# Reading a nanobody interface on a RelE/ParE toxin

The surface this nanobody covers is made of two helical stretches, a strand and the adjoining loops, where hydrophobic side chains lie among polar and acidic ones. It belongs to a type II toxin-antitoxin system RelE/ParE family toxin from Verrucomicrobiota, and the sequence may represent just one domain.

Target: MKIRVELDPQVREFVRALAPEPRKRLREGLRGLEQERGDLKQLEAELAGYVRLRVGGYRVITRFYAEHGHRVARCVFAEKRAVVYELFSEILHGPPGAE

Starting nanobody: QVQLQESGGGLVQAGGSLRLSCAASGGLFRYLDLAWFRQAPGKAREFAAGIRAFGGTTDYEDSVKGRFTISRDNAKNTMYLQMNSLKPEDTAVYYCAAESLLRTRSRTLESGYAYWGKGTQVTVSS

A model of the two together, with the target as the first chain:
């Protein structure tokens, strides 16, 4: 296994709350990150440095980095396509992070 | 801007109980990691209890474990600290603190939180 996939608590809860079919598909997509597989896209502008994994109508925001000689894919946020970027940007750069 | 306001402090006899509240506004409360810190007279402000935005994880400083319970009500944008079996050494100003779950690196350190309330005094008489 070349990449260790880590799911932040929000992502774990999001996946657990899905209906069985989308949950299975999202779990398969997340497992594919172990080989850096899947519909991956680097995000730009205010979200630069993150990569999103697309699985159907869902998006998983991920960071790839190296730690102690191992590659890590840390999944930090998951939501439906319609809201994921707006919510993630607000959580990342909004009132708690604004200066 | 996230704004935090503590309430519920006061004077209480040793062995008594108090419940502190921290009301939050100006941000997405659901996505905040939250904590209570306290500062006794002449001492540094120190971690007392913390609760993550997701996952249900709580952390407690050793001297309050079993006596203090942190909780949150996302519908009311409010965090609570239930303090039981209070001791004179619990006398302090209690502060609520917050940070986005995406930026919190150290959930038990003061430097891990960017947003702070003004504090509420708790005095425990012997």

All structures and all gains or losses in binding here come from computation, and none has been checked by experiment. Residues are numbered sequentially along each chain, without an antibody numbering scheme. Mutations are always in the binder, mostly in its binding loops, CDR1 to CDR3. Each design is built on and compared with the incumbent, the best design so far.

## Design 1: valine in place of Ser100

Ser100 in CDR3 hydrogen-bonds to the backbone of target Ile91. Can a small hydrophobic residue do its job?

Prediction: Valine weakens binding greatly, and no reliable pose emerges. It has no hydroxyl, so the lost hydrogen bond is a likely cause.

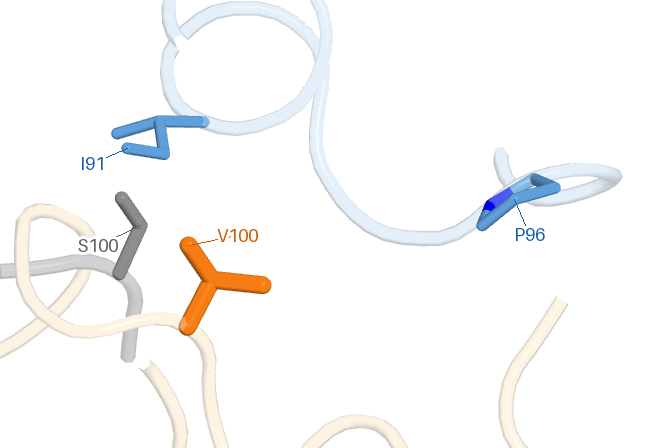
Valine in place of Ser100 near target Ile91 and Pro96, with the old side chain gray, the new one orange and target residues blue. Dashes in these pictures mark polar contacts in a single prediction; a bond that most other predictions lack is treated as absent in the text.

## Design 2: glutamate in place of Leu28

Leu28 in CDR1 rests against target Glu90. What happens when it becomes an acid?

Prediction: Binding falls sharply, leaving the binder's placement uncertain. Glutamate probably gives up leucine's hydrophobic fit while bringing like charges together.

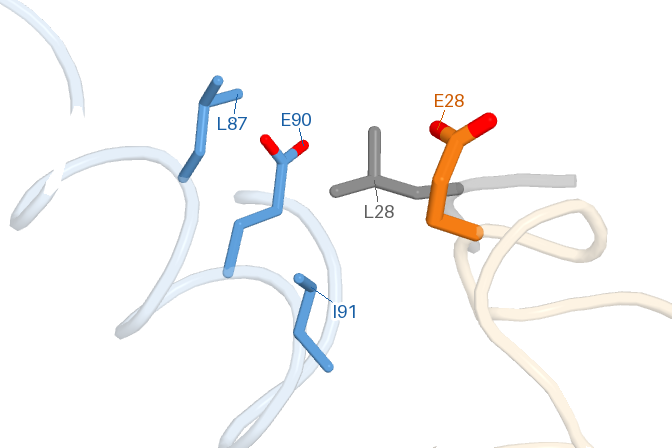
Glutamate in place of Leu28, with target Leu87, Glu90 and Ile91.

## Design 3: threonine in place of Leu28, valine in place of Arg103

Leu28 touches target Glu90, while Arg103 in CDR3 hydrogen-bonds to the backbone of target Ile91 and Leu92. Will shorter, branched side chains serve?

Prediction: The pair binds far more weakly and has no dependable pose. Threonine may lack reach, and valine's side chain cannot hydrogen-bond; either could be responsible.

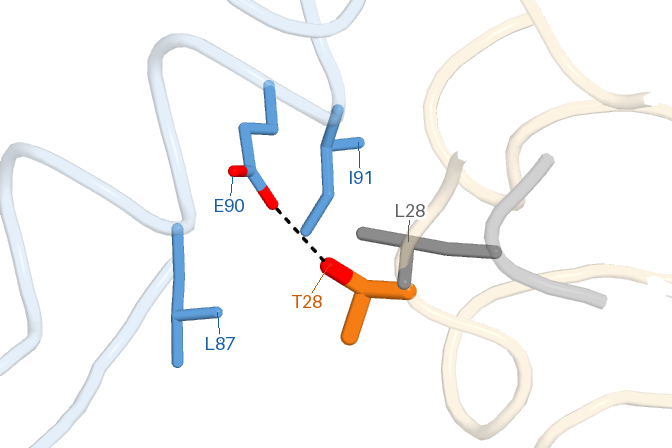
Threonine in place of Leu28, beside target Leu87, Glu90 and Ile91.

## Design 4: lysine in place of Tyr31, phenylalanine in place of Leu32

In CDR1, Tyr31 lies against target Phe77 and Ile91, while Leu32 has no lasting target contact. Can the aromatic ring move one position along?

Prediction: Binding is much weaker, with no clear docking arrangement. A charged lysine plausibly suits those hydrophobic partners poorly, though Phe32 may contribute.

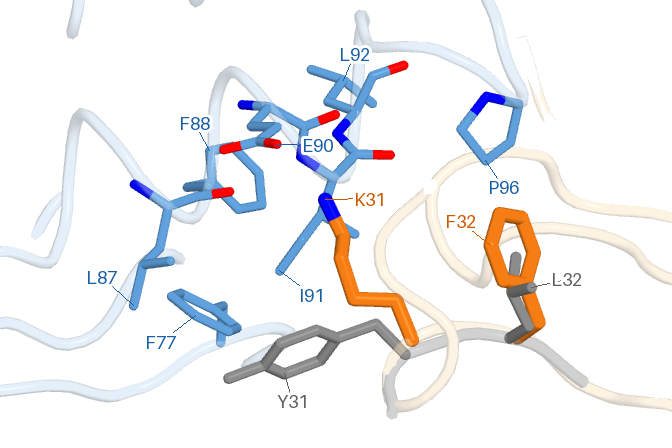
Lysine in place of Tyr31 and phenylalanine in place of Leu32, overlaid on the earlier pose near target Phe77, Leu87 and Ile91.

## Design 5: valine in place of Tyr115

Tyr115 in CDR3 makes no consistent contact with the target. Does its identity matter?

Prediction: Valine weakens binding, and the pose becomes uncertain. The contacts do not explain this; perhaps the ring supports the loop's shape.

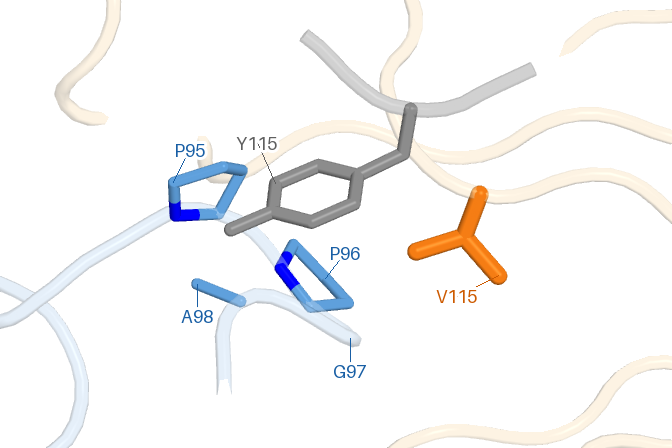
Valine in place of Tyr115, with target Pro95, Pro96, Gly97 and Ala98.

## Design 6: tryptophan in place of Leu28, glycine in place of Leu102

Leu28 meets target Glu90, and Leu102 in CDR3 nestles against target Phe88, Ile91 and Leu92. What comes of enlarging one and trimming the other?

Prediction: A large loss of binding follows, without a trustworthy pose. Glycine removes a well-connected hydrophobic side chain and tryptophan may crowd its site, but their effects cannot be separated.

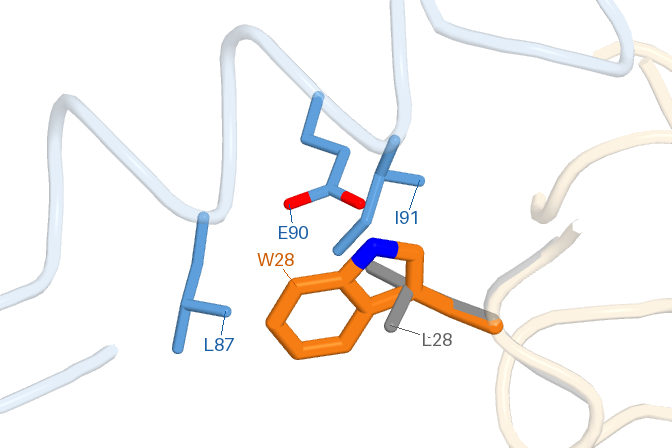
Tryptophan in place of Leu28, overlaid on the earlier pose with target Leu87, Glu90 and Ile91.

## Design 7: proline in place of Ser100

Ser100 supplies a hydrogen bond to the backbone of target Ile91. How does a rigid residue fare here?

Prediction: Proline weakens binding and yields no convincing pose. Like valine it lacks a hydroxyl, and it may also distort the loop.

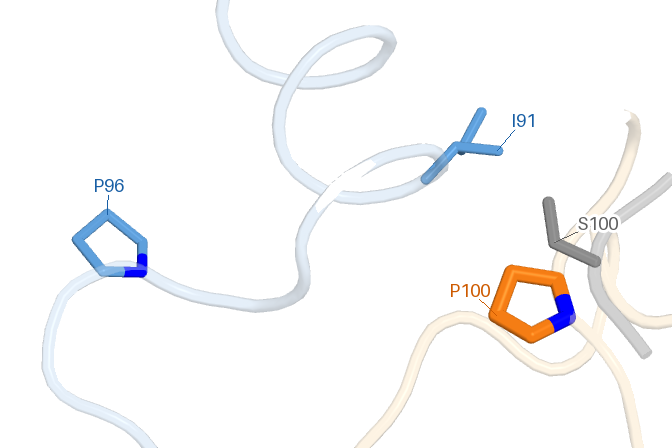
Proline in place of Ser100, near target Ile91 and Pro96.

## Design 8: proline in place of Leu102, valine in place of Arg103

Leu102 touches target Phe88, Ile91 and Leu92, and Arg103 bonds to the backbone of the latter two. Can compact hydrophobic residues cover this stretch?

Prediction: Binding drops, and the complex cannot be modelled with confidence. Reduced packing, lost hydrogen bonds or an altered loop could each account for it.

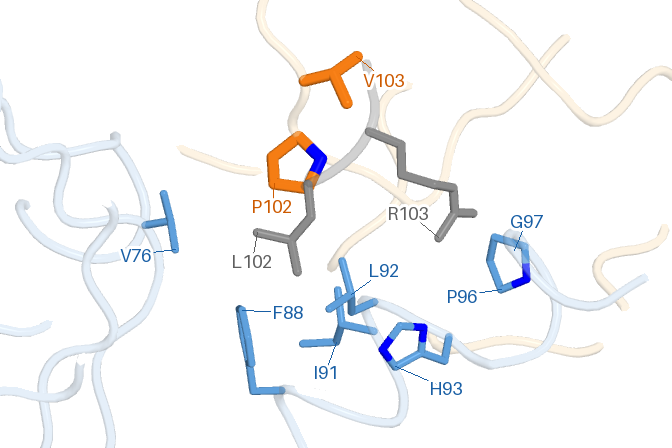
Proline in place of Leu102 and valine in place of Arg103, overlaid on the earlier pose near target Phe88, Ile91 and Leu92.

## Design 9: aspartate in place of Glu99, methionine in place of Leu101

In CDR3, Glu99 has no persistent target contact, and Leu101 only grazes target Gln10 and Ile91. How much can two conservative mutations do?

Prediction: Together they strengthen binding greatly, and this design becomes the incumbent, carrying both forward. Met101 settles against target Gln10 and Phe77, while Asp99 still has no regular partner on the target. Binder Arg103 loses its hydrogen bonds to the target backbone, so those appear dispensable here. Methionine's longer, flexible chain may reach surface that leucine misses, although this design alone cannot divide the credit.

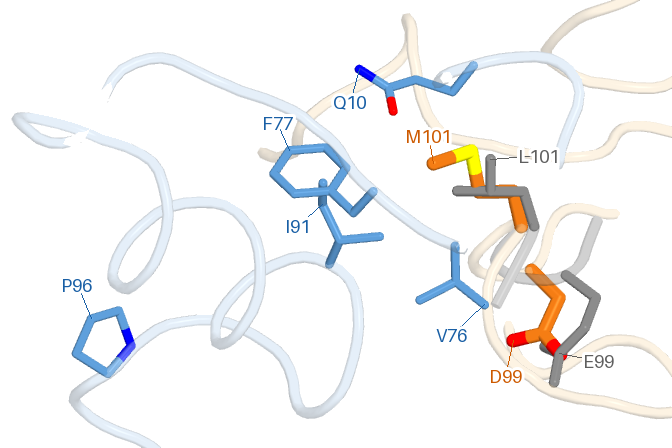
Methionine in place of Leu101 and aspartate in place of Glu99, with target Gln10, Val76, Phe77 and Ile91.

## Design 10: phenylalanine in place of Ser100, tyrosine in place of Arg103

Ser100 still bonds to the backbone of target Ile91, while Arg103 now only brushes target Leu92, His93 and Gly94. What do aromatic rings offer?

Prediction: Binding weakens substantially. Phe100 leans on target Ile91 without the hydrogen bond, and Tyr103 finds no stable contact. The missing hydroxyl at 100 may matter, but so may the loss of arginine.

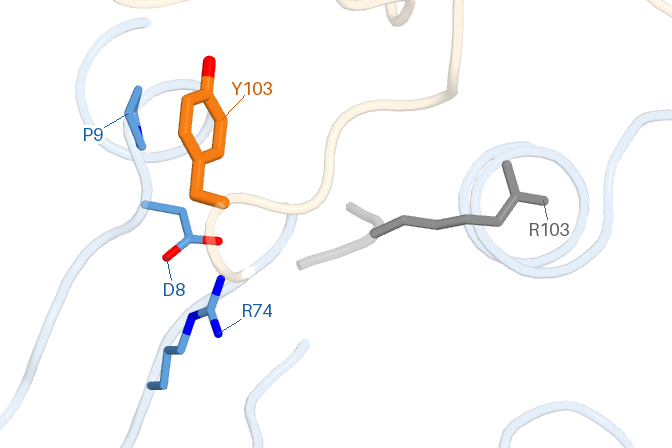
Tyrosine in place of Arg103, with the old binder laid onto the new pose near target Asp8, Pro9 and Arg74.

## Design 11: aspartate in place of Tyr31

Tyr31 covers target Phe77 and Ile91. Could a small acid take over?

Prediction: Aspartate weakens binding severely, and no pose is well supported. Together with the lysine design, this suggests that the patch prefers a broad ring to a charge.

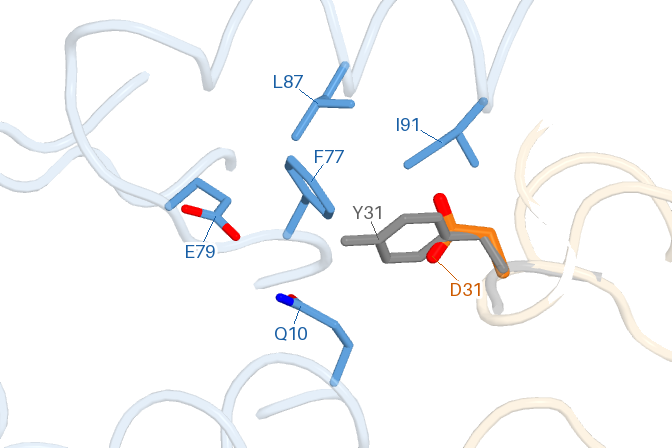
Aspartate in place of Tyr31, overlaid on the earlier pose with target Phe77, Glu79, Leu87 and Ile91.

## Design 12: leucine in place of Phe54, threonine in place of Gly55

In CDR2, Phe54 sits against target Pro9, Gln10 and Glu13, and Gly55 makes a backbone hydrogen bond to that glutamate. How does this loop respond?

Prediction: Binding declines steeply, with the docking left unresolved. Leucine lacks the flat ring, and threonine may disfavor a backbone shape that glycine permits; neither is tested alone.

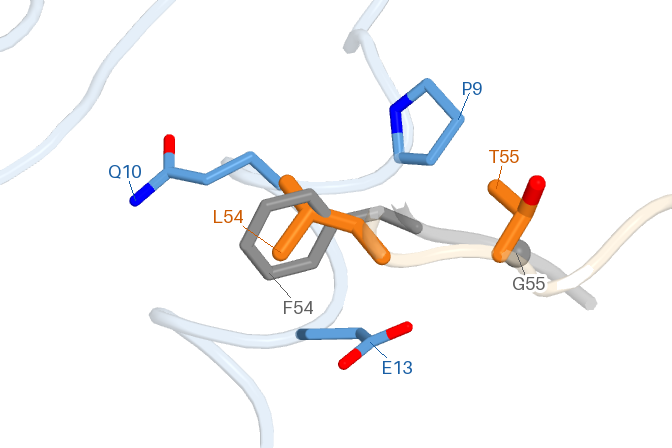
Leucine in place of Phe54 and threonine in place of Gly55, overlaid on the earlier pose with target Pro9, Gln10 and Glu13.

## Design 13: tyrosine in place of Ser100

Ser100 retains its hydrogen bond to the backbone of target Ile91. What if the hydroxyl sits on a ring?

Prediction: Tyrosine strengthens binding and is kept in the new incumbent. It hydrogen-bonds to target Glu90 and packs against Ile91. Binder Leu28 gains contact with target Leu87 and binder Arg103 with target Leu92, while binder Leu102 loses touch with target Ile91. Tyrosine probably works by combining packing with a hydroxyl, which valine, proline and phenylalanine all lack.

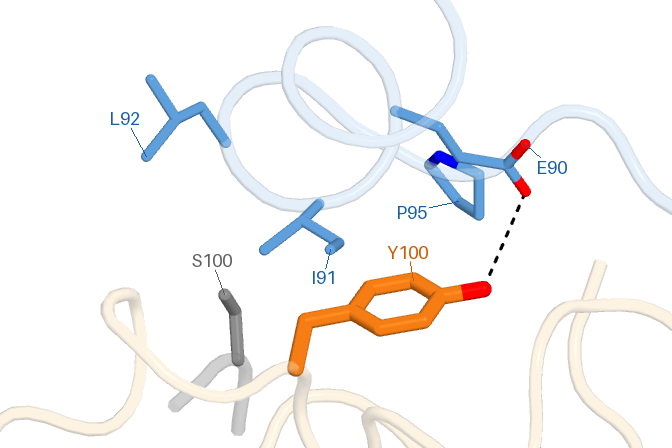
Tyrosine in place of Ser100, with target Glu90, Ile91, Leu92 and Pro95.

## Design 14: phenylalanine in place of Gly27, serine in place of Met101

Gly27 in CDR1 scarcely reaches target Glu90, whereas Met101 now contacts target Gln10, Phe77 and Ile91. Can bulk shift between the loops?

Prediction: This pair weakens binding greatly and leaves no credible pose. Serine is probably too short to replace methionine, though Phe27 could also disturb CDR1.

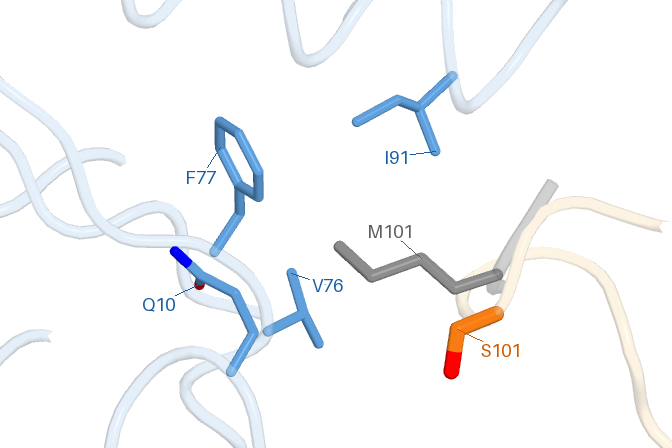
Serine in place of Met101, with target Gln10, Val76, Phe77 and Ile91.

## Design 15: tyrosine in place of Met101, methionine in place of Leu102

Met101 meets target Gln10, Phe77 and Ile91, and Leu102 meets target Val76, Phe88 and Leu92. How do different large side chains fit?

Prediction: Binding suffers heavily. Tyr101 keeps target Gln10 and Ile91 but misses Phe77, while Met102 touches Phe88 and Ile91, giving up Val76 and Leu92. Binder Arg103 also loses target Leu92. Shape seems to count for more than bulk, though neither mutation is isolated.

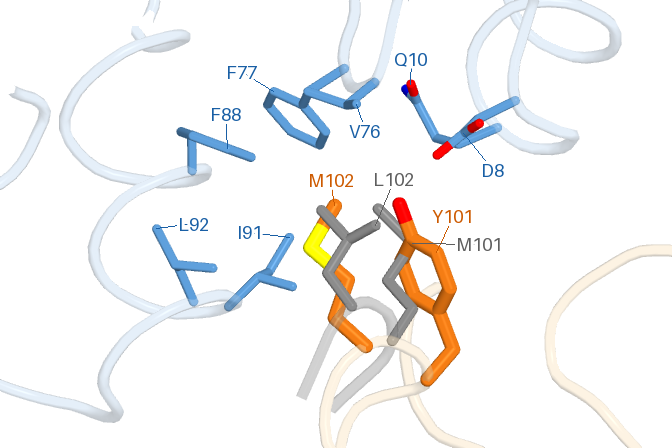
Tyrosine in place of Met101 and methionine in place of Leu102, with target Gln10, Val76, Phe77, Phe88, Ile91 and Leu92.

## Design 16: leucine in place of Met101

Met101 spans target Gln10, Phe77 and Ile91. With binder Asp99 and Tyr100 present, does the original leucine do as well?

Prediction: Leucine weakens binding by a wide margin. It touches only target Ile91, and binder Tyr100 loses its hydrogen bond to target Glu90. This single mutation shows that methionine matters in the modelled interface, probably through its unbranched reach.

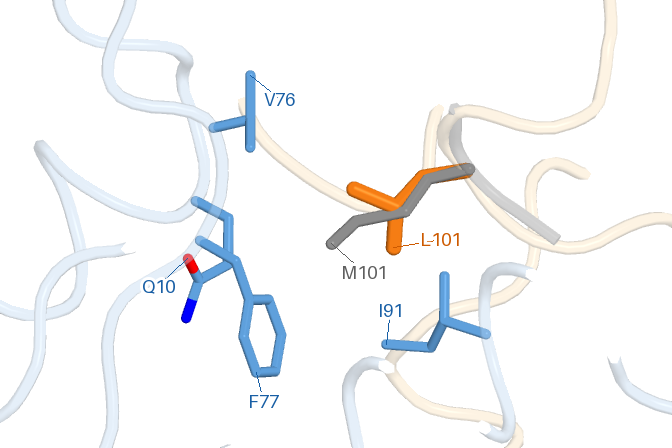
Leucine in place of Met101, with target Gln10, Val76, Phe77 and Ile91.

## The resulting design

Design 13 is the overall best, carrying Asp99, Tyr100 and Met101. It is predicted to bind far more strongly than the starting nanobody, with a confidently modelled interface. That interface also includes a salt bridge from binder Arg30 to target Glu13, and binder Tyr115 resting on target Pro95.

Final nanobody: QVQLQESGGGLVQAGGSLRLSCAASGGLFRYLDLAWFRQAPGKAREFAAGIRAFGGTTDYEDSVKGRFTISRDNAKNTMYLQMNSLKPEDTAVYYCAADYMLRTRSRTLESGYAYWGKGTQVTVSS

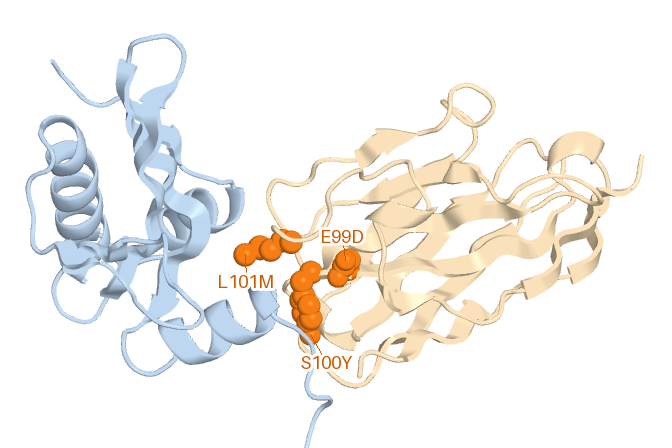
The whole final complex, with the target pale blue, the binder pale orange and side chains that differ from the start as orange spheres.

## What this target wants

The predictions favor well-fitted hydrophobic cover over target Phe77 and the helix from Leu87 to Leu92. In the binder, that means methionine at 101 reaching target Gln10 and Phe77, tyrosine at 31 over Phe77 and Ile91, and leucine at 28 against Leu87 and Glu90. Position 100 favors a hydroxyl, best carried by tyrosine.

With evidence only from paired mutations, the predictions also favor keeping binder Leu102 and Arg103 against the same helix, and Phe54 and Gly55 at the helix bearing target Glu13. Binder Asp99 is retained, but its own contribution is unknown.

They disfavor an acid at binder position 28 or 31, a residue without a hydroxyl at 100, leucine at 101 and valine at 115. Even a swap between similar hydrophobic side chains can change predicted binding greatly on this surface.